# Side-chain replacements in a nanobody against FliJ

The target was the bacterial flagellar protein FliJ: MASQKAIDNAMRLRYIRALERFHKGIVSYLSTTSNISKEGYDKKIENSLKVLQRVDEISLYKGELQDLQKLVKKIISYRESDKDVEDIKEEILYESNQLEKSKNARRYKKDKHSGSKFEEWE

The starting binder was a nanobody, numbered sequentially along its chain: QVQLQESGGGLVQAGGSLRLSCAASGSTFSIDSMGWYRQAPGKQRELVAVIVLRKTNYADSVKGRFTISRDNAKNTVYLQMDSLRPEDTAVYYCNAVGIFGGGKQYWGQGTQVTVSS

Computed backbone of the complex, before any changes:
């Protein structure tokens, strides 16, 4: 029987992967789609939320993971925003780039010590 | 975790109006839809109105009299109830359906609406 700690860790990993998959899908959409309307954005978010439906929300403690969760929250919150969709796109892509820079710095430091499953899955 | 708090219930004469509010707190980004249910004594809880994104849906018994709206900045949903009838008397419950966990539901404690003739 797996320990409760092992079960909790496995559930947390599934949640993290779901956040990453959602985020990557949205960044790809925003980066490659021409003439995005607000309705198109909202529809894309609605369809993309299916990735998250299969997992439970779990508390995250590492800074880079909290930053990812925060960005995902912001992306979802824009569904009903009055902001212009081009401003929404620009803000999301900027924050996504900042998140990636932070992850690369941490992965360089982590690769020096090697062996983390979280790093392997990115 | 999402917590819901209703307000705005009370006693009103038939033909009158009330506006219910439901504030959501906690992990509110995880909310997919919000709505209102009601339960009269001895009856089953029934859907009144629901809002998913910009789309609304109403029970037939309240169409044209009740309006649901949402203020995303405040994570609050409203139910404007006009032309109230005695049969609208019930405890009104706020409901939210989450994105995660196969659509986990959250409920408020309810607010009493009493419509006198």
């Amino acid at each position: 029987m797996a320990s409760q700690k092992a079960i909790d860790n496995a559930m947390r990993l599934r949640y993290i992967r779901a956040l990453e998959r959602f985020h990557k899908g949205i960044v790809s959409y925003l980066s490659t789609t021409s003439n995005i309307s607000k309705e198109g954005y909202d529809k894309k978010i609605e369809n993309s939320l299916k990735v998250l439906q299969r997992v439970d929300e779990i508390s995250l403690y590492k800074g880079e993971l909290q930053d990812l969760q925060k960005l995902v929250k912001k992306i979802i919150s824009y569904r009903e925003s009055d902001k212009d969709v081009e401003d929404i796109k620009e803000e999301i892509l900027y924050e996504s780039n900042q998140l990636e820079k932070s992850k690369n710095a941490r992965r360089y430091k982590k690769d020096k010590h090697s062996g983390s499953k979280f790093e392997e899955w990115e | 975790q999402v917590q819901l708090q209703e307000s705005g219930g009370g006693l009103v004469q038939a033909g009158g109006s009330l506006r219910l509010s439901c504030a959501a707190s906690g992990s509110t980004f995880s909310i997919d839809s919000m709505g209102w249910y009601r339960q009269a004594p001895g009856k089953q809880r029934e859907l009144v109105a629901v809002i998913v994104l910009r789309k609304t849906n109403y029970a037939d018994s309240v169409k044209g009299r009740f309006t649901i709206s949402r203020d995303n900045a405040k994570n609050t949903v409203y139910l404007q109830m006009d032309s109230l009838r005695p049969e609208d008397t019930a405890v009104y419950y706020c409901n939210a359906v989450g994105i995660f966990g196969g659509g986990k539901q959250y409920w408020g404690q309810g607010t009493q609406v009493t419509v006198s003739s």

All structures and effects described here are unverified predictions from a structural model, not measurements.

## F100W

Binder F100, in CDR3, packed against target Y15, L52, V55 and E57. Replacing it with tryptophan was predicted to make a far looser binder than the starting design, which remained the current lead. The mutant could not be placed with confidence, perhaps because the larger indole ring did not fit this mostly hydrophobic site.

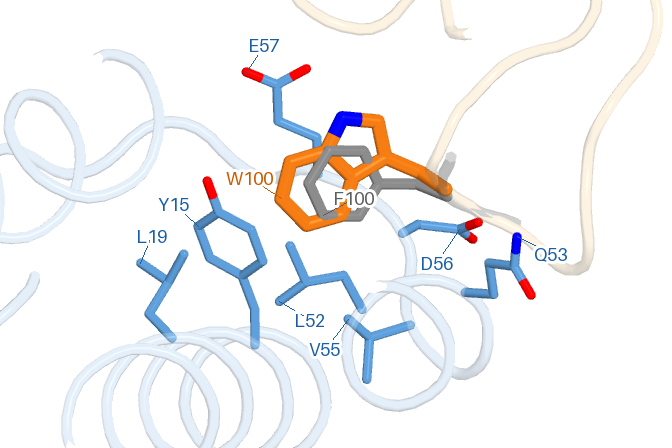
F100W near target Y15, L52, V55 and E57, with the old side chain in gray, the new one in orange and target residues in blue. Throughout, dashed lines are the polar contacts of just the one model drawn; the text follows the consensus of the predictions, so the two can differ.

## F29E+L53Y+F100N

Binder F29, in CDR1, lay against target E57 and K73, and L53, in CDR2, against target R79. Both were replaced along with F100. Computationally, the mutant bound far less favorably than the current lead, and no reliable pose emerged. Repulsion between the new glutamate and target E57 may have contributed, but the replacements were not tested separately here.

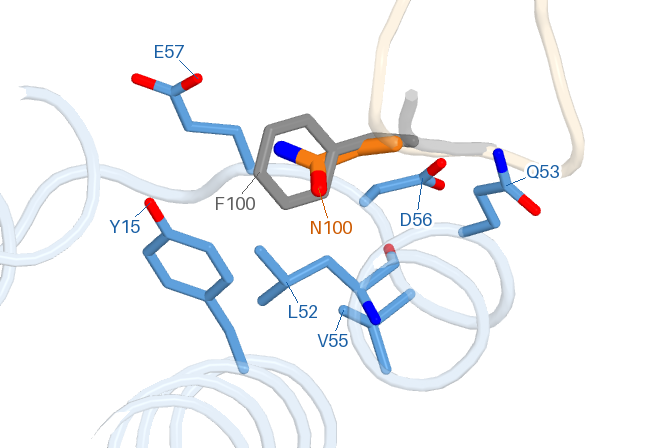
F100N near target Y15, L52, V55 and E57.

## L53F+F100N

This mutant exchanged binder L53, beside target R79, for an aromatic ring, and F100, beside target Y15, for a small amide. Predicted binding appeared essentially unaffected, and the current lead was retained.

The pose shifted, however. Binder F53 packed on target R79 and E80, N100 hydrogen-bonded to target Q53, and binder residues 26 to 28 formed new hydrogen bonds with target D56 and E57. These may have offset the loss of the ring at 100 and of several contacts, including the salt bridge from binder D32 to target R79.

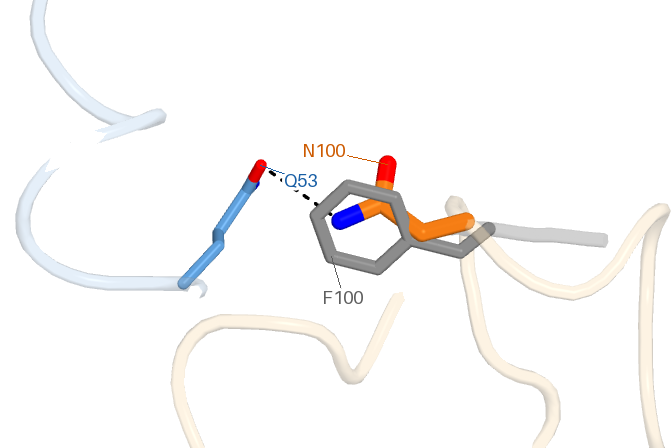
F100N and target Q53, with the old binder laid onto the new pose.

## D32P+F100R+G102L

Besides the packing of F100, these replacements involved the salt bridge from binder D32 to target R79 and the backbone hydrogen bond from binder G102 to target Q53. In silico, the mutant was a large step down from the current lead and had no dependable pose. Proline could not supply the salt bridge, and arginine brought charge to a largely nonpolar site; either might have been costly.

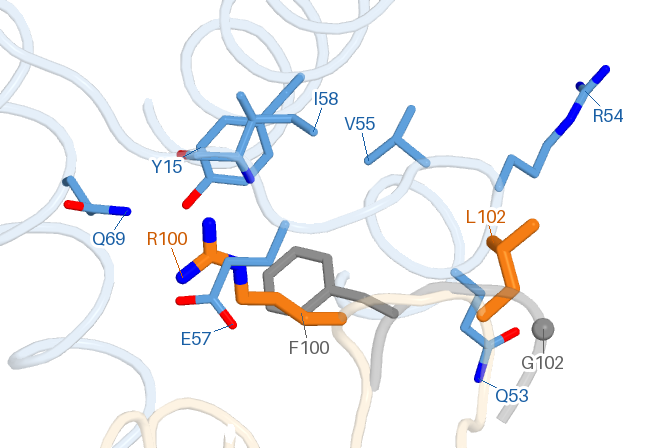
F100R+G102L laid onto the earlier pose, near target Y15, Q53, R54 and V55.

## F100Y+G101W

Binder G101, next to the packed ring of F100, made backbone hydrogen bonds with target Q53 and V55. With both residues replaced, predicted affinity worsened, and the model gave no trustworthy arrangement. Such close backbone pairing may have left little room for tryptophan, although the added hydroxyl at 100 could also have mattered.

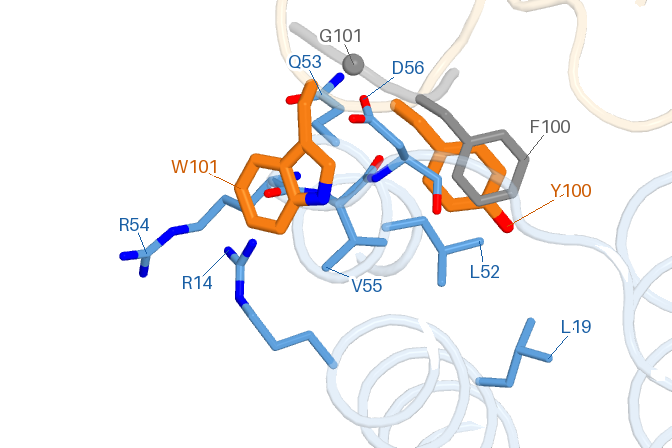
F100Y+G101W laid onto the earlier pose, near target L52, Q53 and V55.

## I99D

Binder I99, in CDR3, rested on a hydrophobic patch formed by target L49, L52 and I76. With aspartate in its place, modelled engagement was greatly reduced relative to the current lead, and the pose became uncertain. A carboxylate pressed against these side chains would give up water without gaining a polar partner, a likely reason for the loss.

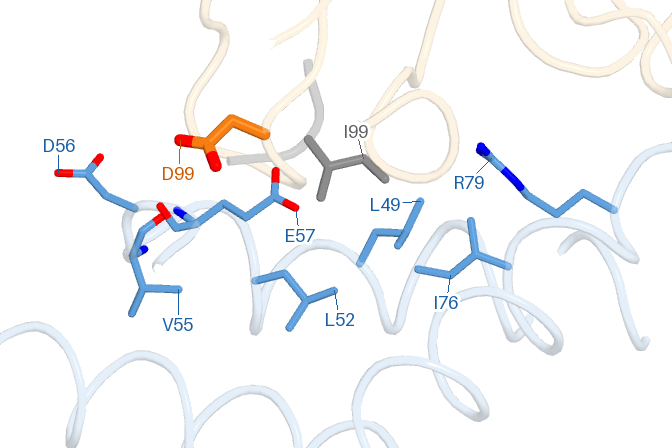
I99D laid onto the earlier pose, near target L49, L52 and I76.

## I99T

Threonine kept the branched shape of binder I99 but offered target L49, L52 and I76 a smaller, more polar side chain. It was predicted to make a looser binder than the current lead, again without a secure pose. The penalty was smaller than for aspartate, suggesting that the patch favored nonpolar bulk and tolerated a hydroxyl better than a charge.

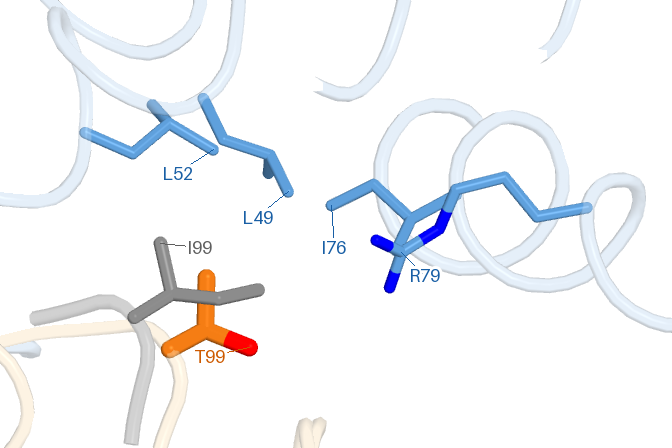
I99T near target L49, L52 and I76.

## L53G+I99D

This mutant removed the binder side chain that lay on target R79 and put aspartate in place of the isoleucine on the hydrophobic patch. It was computed to bind far less favorably than the current lead and could not be positioned reliably. Since I99D alone had a similar effect, little could be learned about L53G.

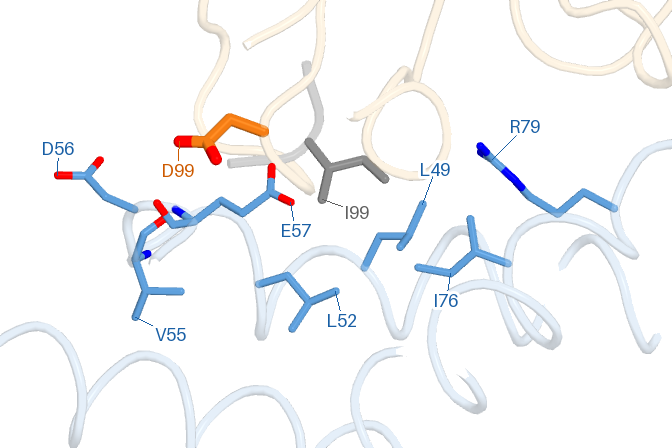
I99D laid onto the earlier pose, near target L49, L52 and I76.

## F29Q+G102Y

Binder F29 packed on target E57 and K73, while G102 held target Q53 through its backbone. With both replaced, modelled binding appeared unchanged, and the current lead stayed.

Binder Q29 still touched target K73, and S30 took over from S27 in hydrogen-bonding to target E57. Binder Y102 kept the backbone bond and added packing on target R54, so this position evidently had room for a large side chain.

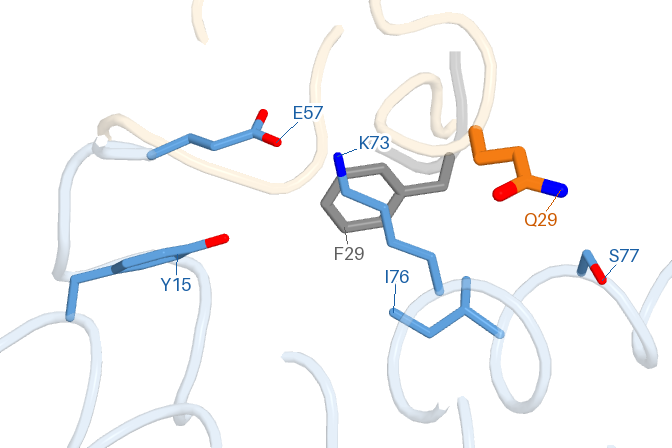
F29Q near target E57 and K73.

## S30Y+F100N+G101R

Binder S30 only grazed target E57, whereas F100 packed against it and G101 paired with the backbone of target Q53 and V55. In silico, replacing all three was a severe setback, leaving no credible pose. F100N had been tolerated alongside L53F, so suspicion also fell on the larger residues at 30 and 101.

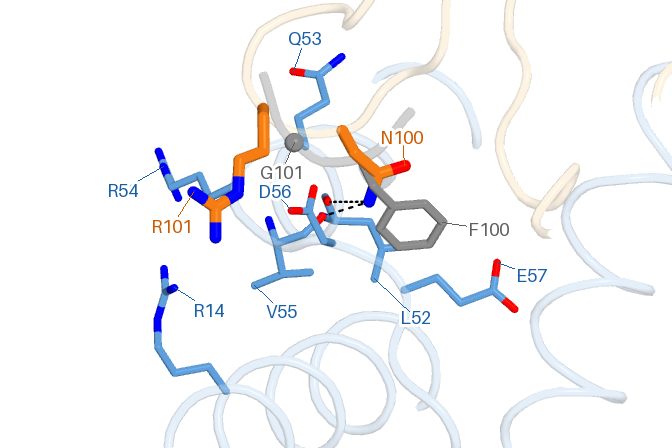
F100N+G101R near target L52, Q53, V55 and E57.

## D32W+L53V

Binder D32 and L53 both met target R79, the first through a salt bridge and the second through packing. Predicted affinity fell when they were replaced, and the mutant's placement was unresolved. Losing the charge pair, adding a bulky ring or shortening the leucine could each have contributed.

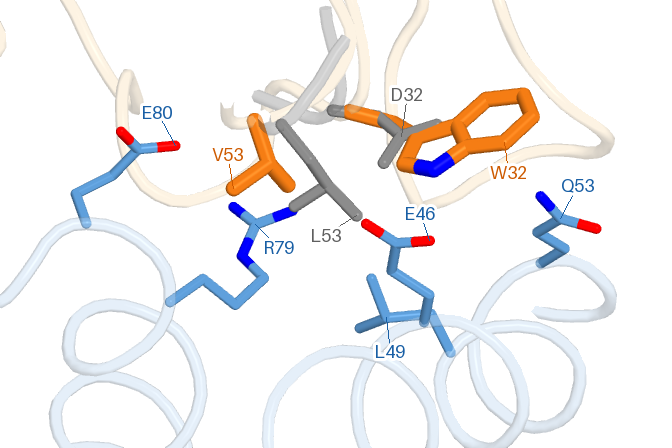
D32W+L53V near target E46, R79 and E80.

## V52R

Binder V52, in CDR2, had no steady contact with the target. With arginine there, modelled engagement improved, and the mutant became the current lead.

Binder R52 reached target E46 and formed a salt bridge. This gain apparently outweighed both the nearby positive charge of target R79 and the loss of packing between binder framework residue N72 and target E80.

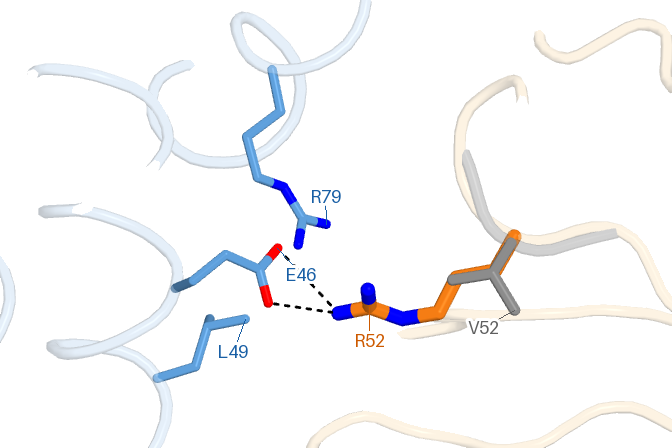
V52R near target E46, L49 and R79, with the old binder laid onto the new pose.

## L53Y

In the current lead, which now carried V52R, binder L53 packed on target R79 and E80. Tyrosine was predicted to make the binder looser and was not kept. It touched the same target residues as leucine, so the contacts did not explain the decline.

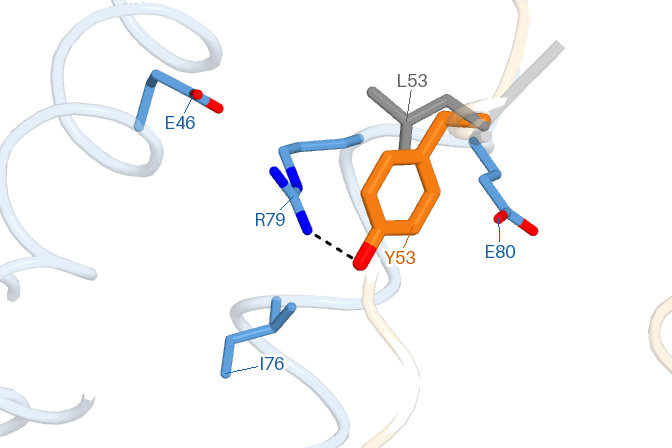
L53Y near target R79 and E80.

## L53F

Phenylalanine offered target R79 and E80 a ring without a hydroxyl in place of binder L53. Computationally, this mutant bound less favorably than the current lead. The packing partners were unchanged, and binder R54 even gained a hydrogen bond to the backbone of target S81. The cause was unclear, but neither ring suited position 53 as well as leucine in this background.

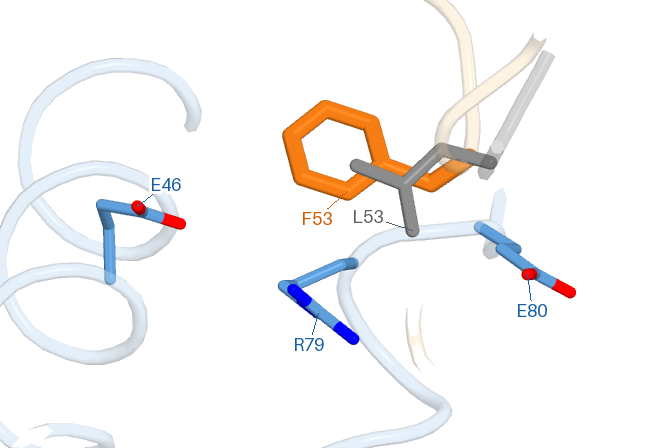
L53F near target R79 and E80.

## L53E+I99Y+G103R

In the current lead, binder L53 lay on target R79 and E80, I99 lay on target L52 and I76, and G103 made no lasting contact. With all three replaced, predicted binding was enhanced, and the mutant became the current lead.

Binder E53 packed on target S77 and E80 and made a backbone hydrogen bond to E80, which lost its bond to binder N72. Binder Y99 covered target L49 and I76, consistent with that patch favoring nonpolar bulk, and R103 packed on target Q53. The backbones of binder F29 and I31 also gained hydrogen bonds to target K73. The benefit could not be assigned to any single replacement.

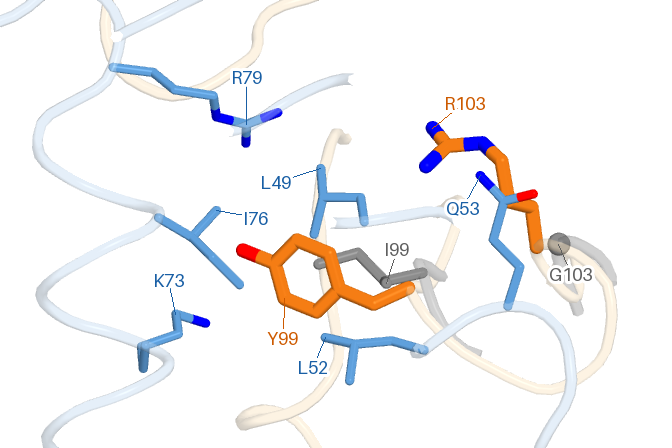
I99Y+G103R near target L49, Q53, K73 and I76.

## R52K

Binder R52 now formed salt bridges with target E46 and E80 and packed on target R79 and E80. In silico, lysine was a large step down from the current lead.

Binder K52 kept the bridge to target E46 and remained near the like charge of R79, but lost the bridge to E80 and the packing. Positive charge alone seemed insufficient: arginine's broad, flat guanidinium group probably spanned the acidic residues in a way that lysine's amine could not.

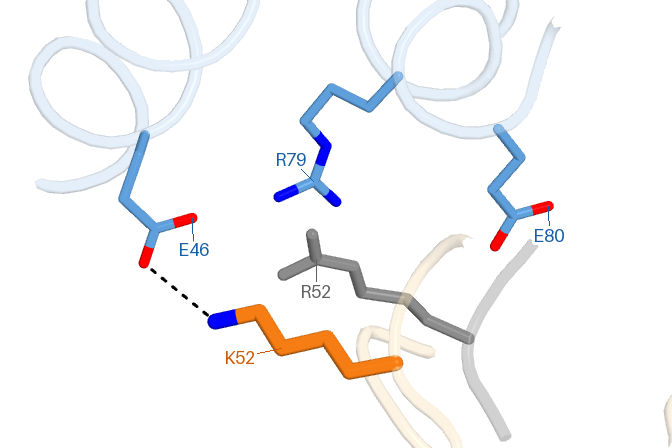
R52K near target E46, R79 and E80.

## R54N+G102Q

Binder R54 packed on target E80 and D82, with a backbone hydrogen bond to E80 and a salt bridge to D82. Binder G102 paired with the backbone of target Q53. Predicted affinity improved when both were replaced, and the mutant became the current lead.

Binder N54 hydrogen-bonded to the backbone of target S77 and R79 and packed on E80 and S81, while Q102 preserved the bond to target Q53. The D82 bridge and the backbone bonds from binder residues 53 to 55 to target E80 were lost. A short amide may have fitted this helix end better than arginine, although G102Q could have shared the credit.

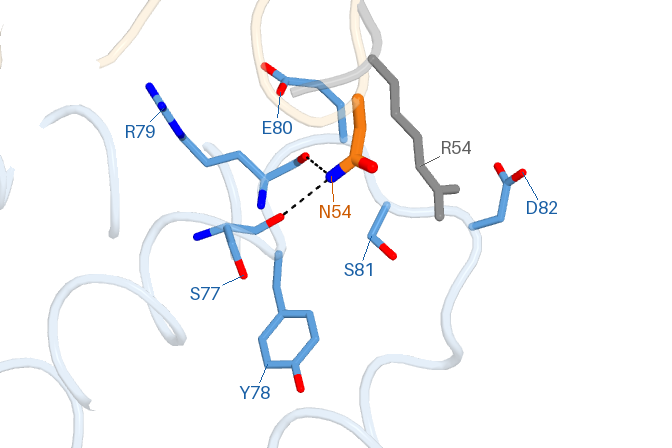
R54N near target S77, R79, E80, S81 and D82.

## S27V+F29Y

Binder S27 by now only brushed target E57, while F29 packed on target Q69 and K73 and bonded to K73 through its backbone. With both replaced, modelled engagement was greatly reduced relative to the current lead.

Binder V27 remained peripheral. Binder Y29 packed on and hydrogen-bonded to target E57 and Q69, but lost contact with K73. That exchange was a plausible cause, though it was not separated from S27V.

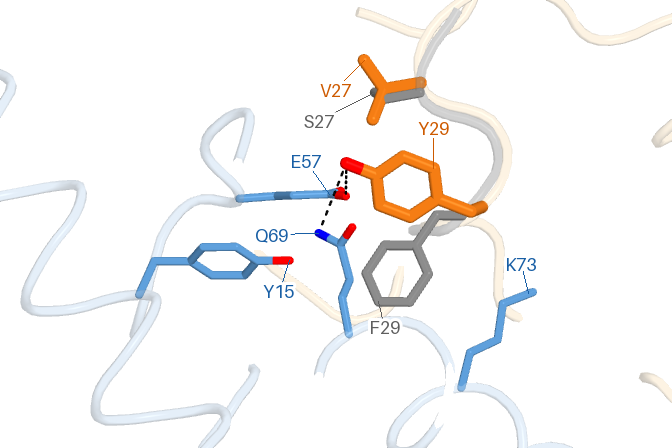
S27V+F29Y near target E57, Q69 and K73.

## What the predictions favored against FliJ

The best design carried V52R+L53E+R54N+I99Y+G102Q+G103R. It had a confidently modelled interface and was predicted to bind far better than the starting nanobody.

Its sequence was: QVQLQESGGGLVQAGGSLRLSCAASGSTFSIDSMGWYRQAPGKQRELVAVIRENKTNYADSVKGRFTISRDNAKNTVYLQMDSLRPEDTAVYYCNAVGYFGQRKQYWGQGTQVTVSS

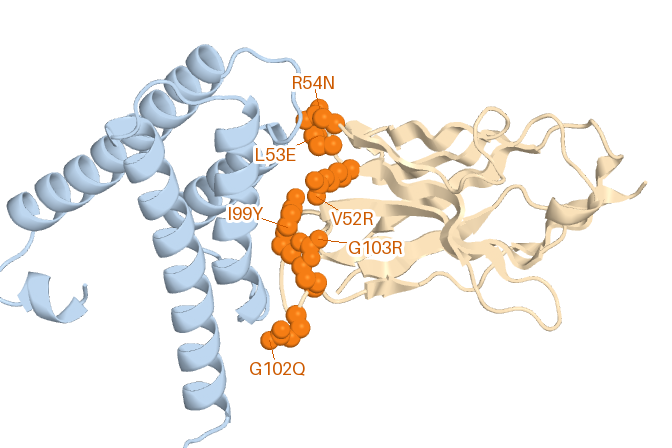
The final complex, with the target in pale blue, the binder in pale orange and the side chains that differ from the start as orange spheres.

In CDR3, the predictions favored a large, mostly nonpolar side chain at binder position 99, covering target L49 and I76. The final tyrosine also hydrogen-bonded to target K73. Phenylalanine was favored at 100, against target Y15, L52 and V55; asparagine matched it only with L53F and a shifted pose. Glycine remained at 101, pairing with the target backbone, whereas 102 accepted larger residues without losing its backbone bond to target Q53.

In CDR2, the clearest preference was for arginine at binder position 52, bridging target E46 and E80. Glutamate at 53 and asparagine at 54 suited the region around target S77, though each arrived with other replacements. In CDR1, the best design kept F29 against target K73 and D32 paired with target R79.

Taken singly, the replacements that the predictions argued against were aspartate or threonine at binder position 99, tryptophan at 100, lysine at 52, and phenylalanine or tyrosine at 53 beside R52. Bulky residues at 101 and tyrosine at 29 also looked unfavorable, but were tested only in combination.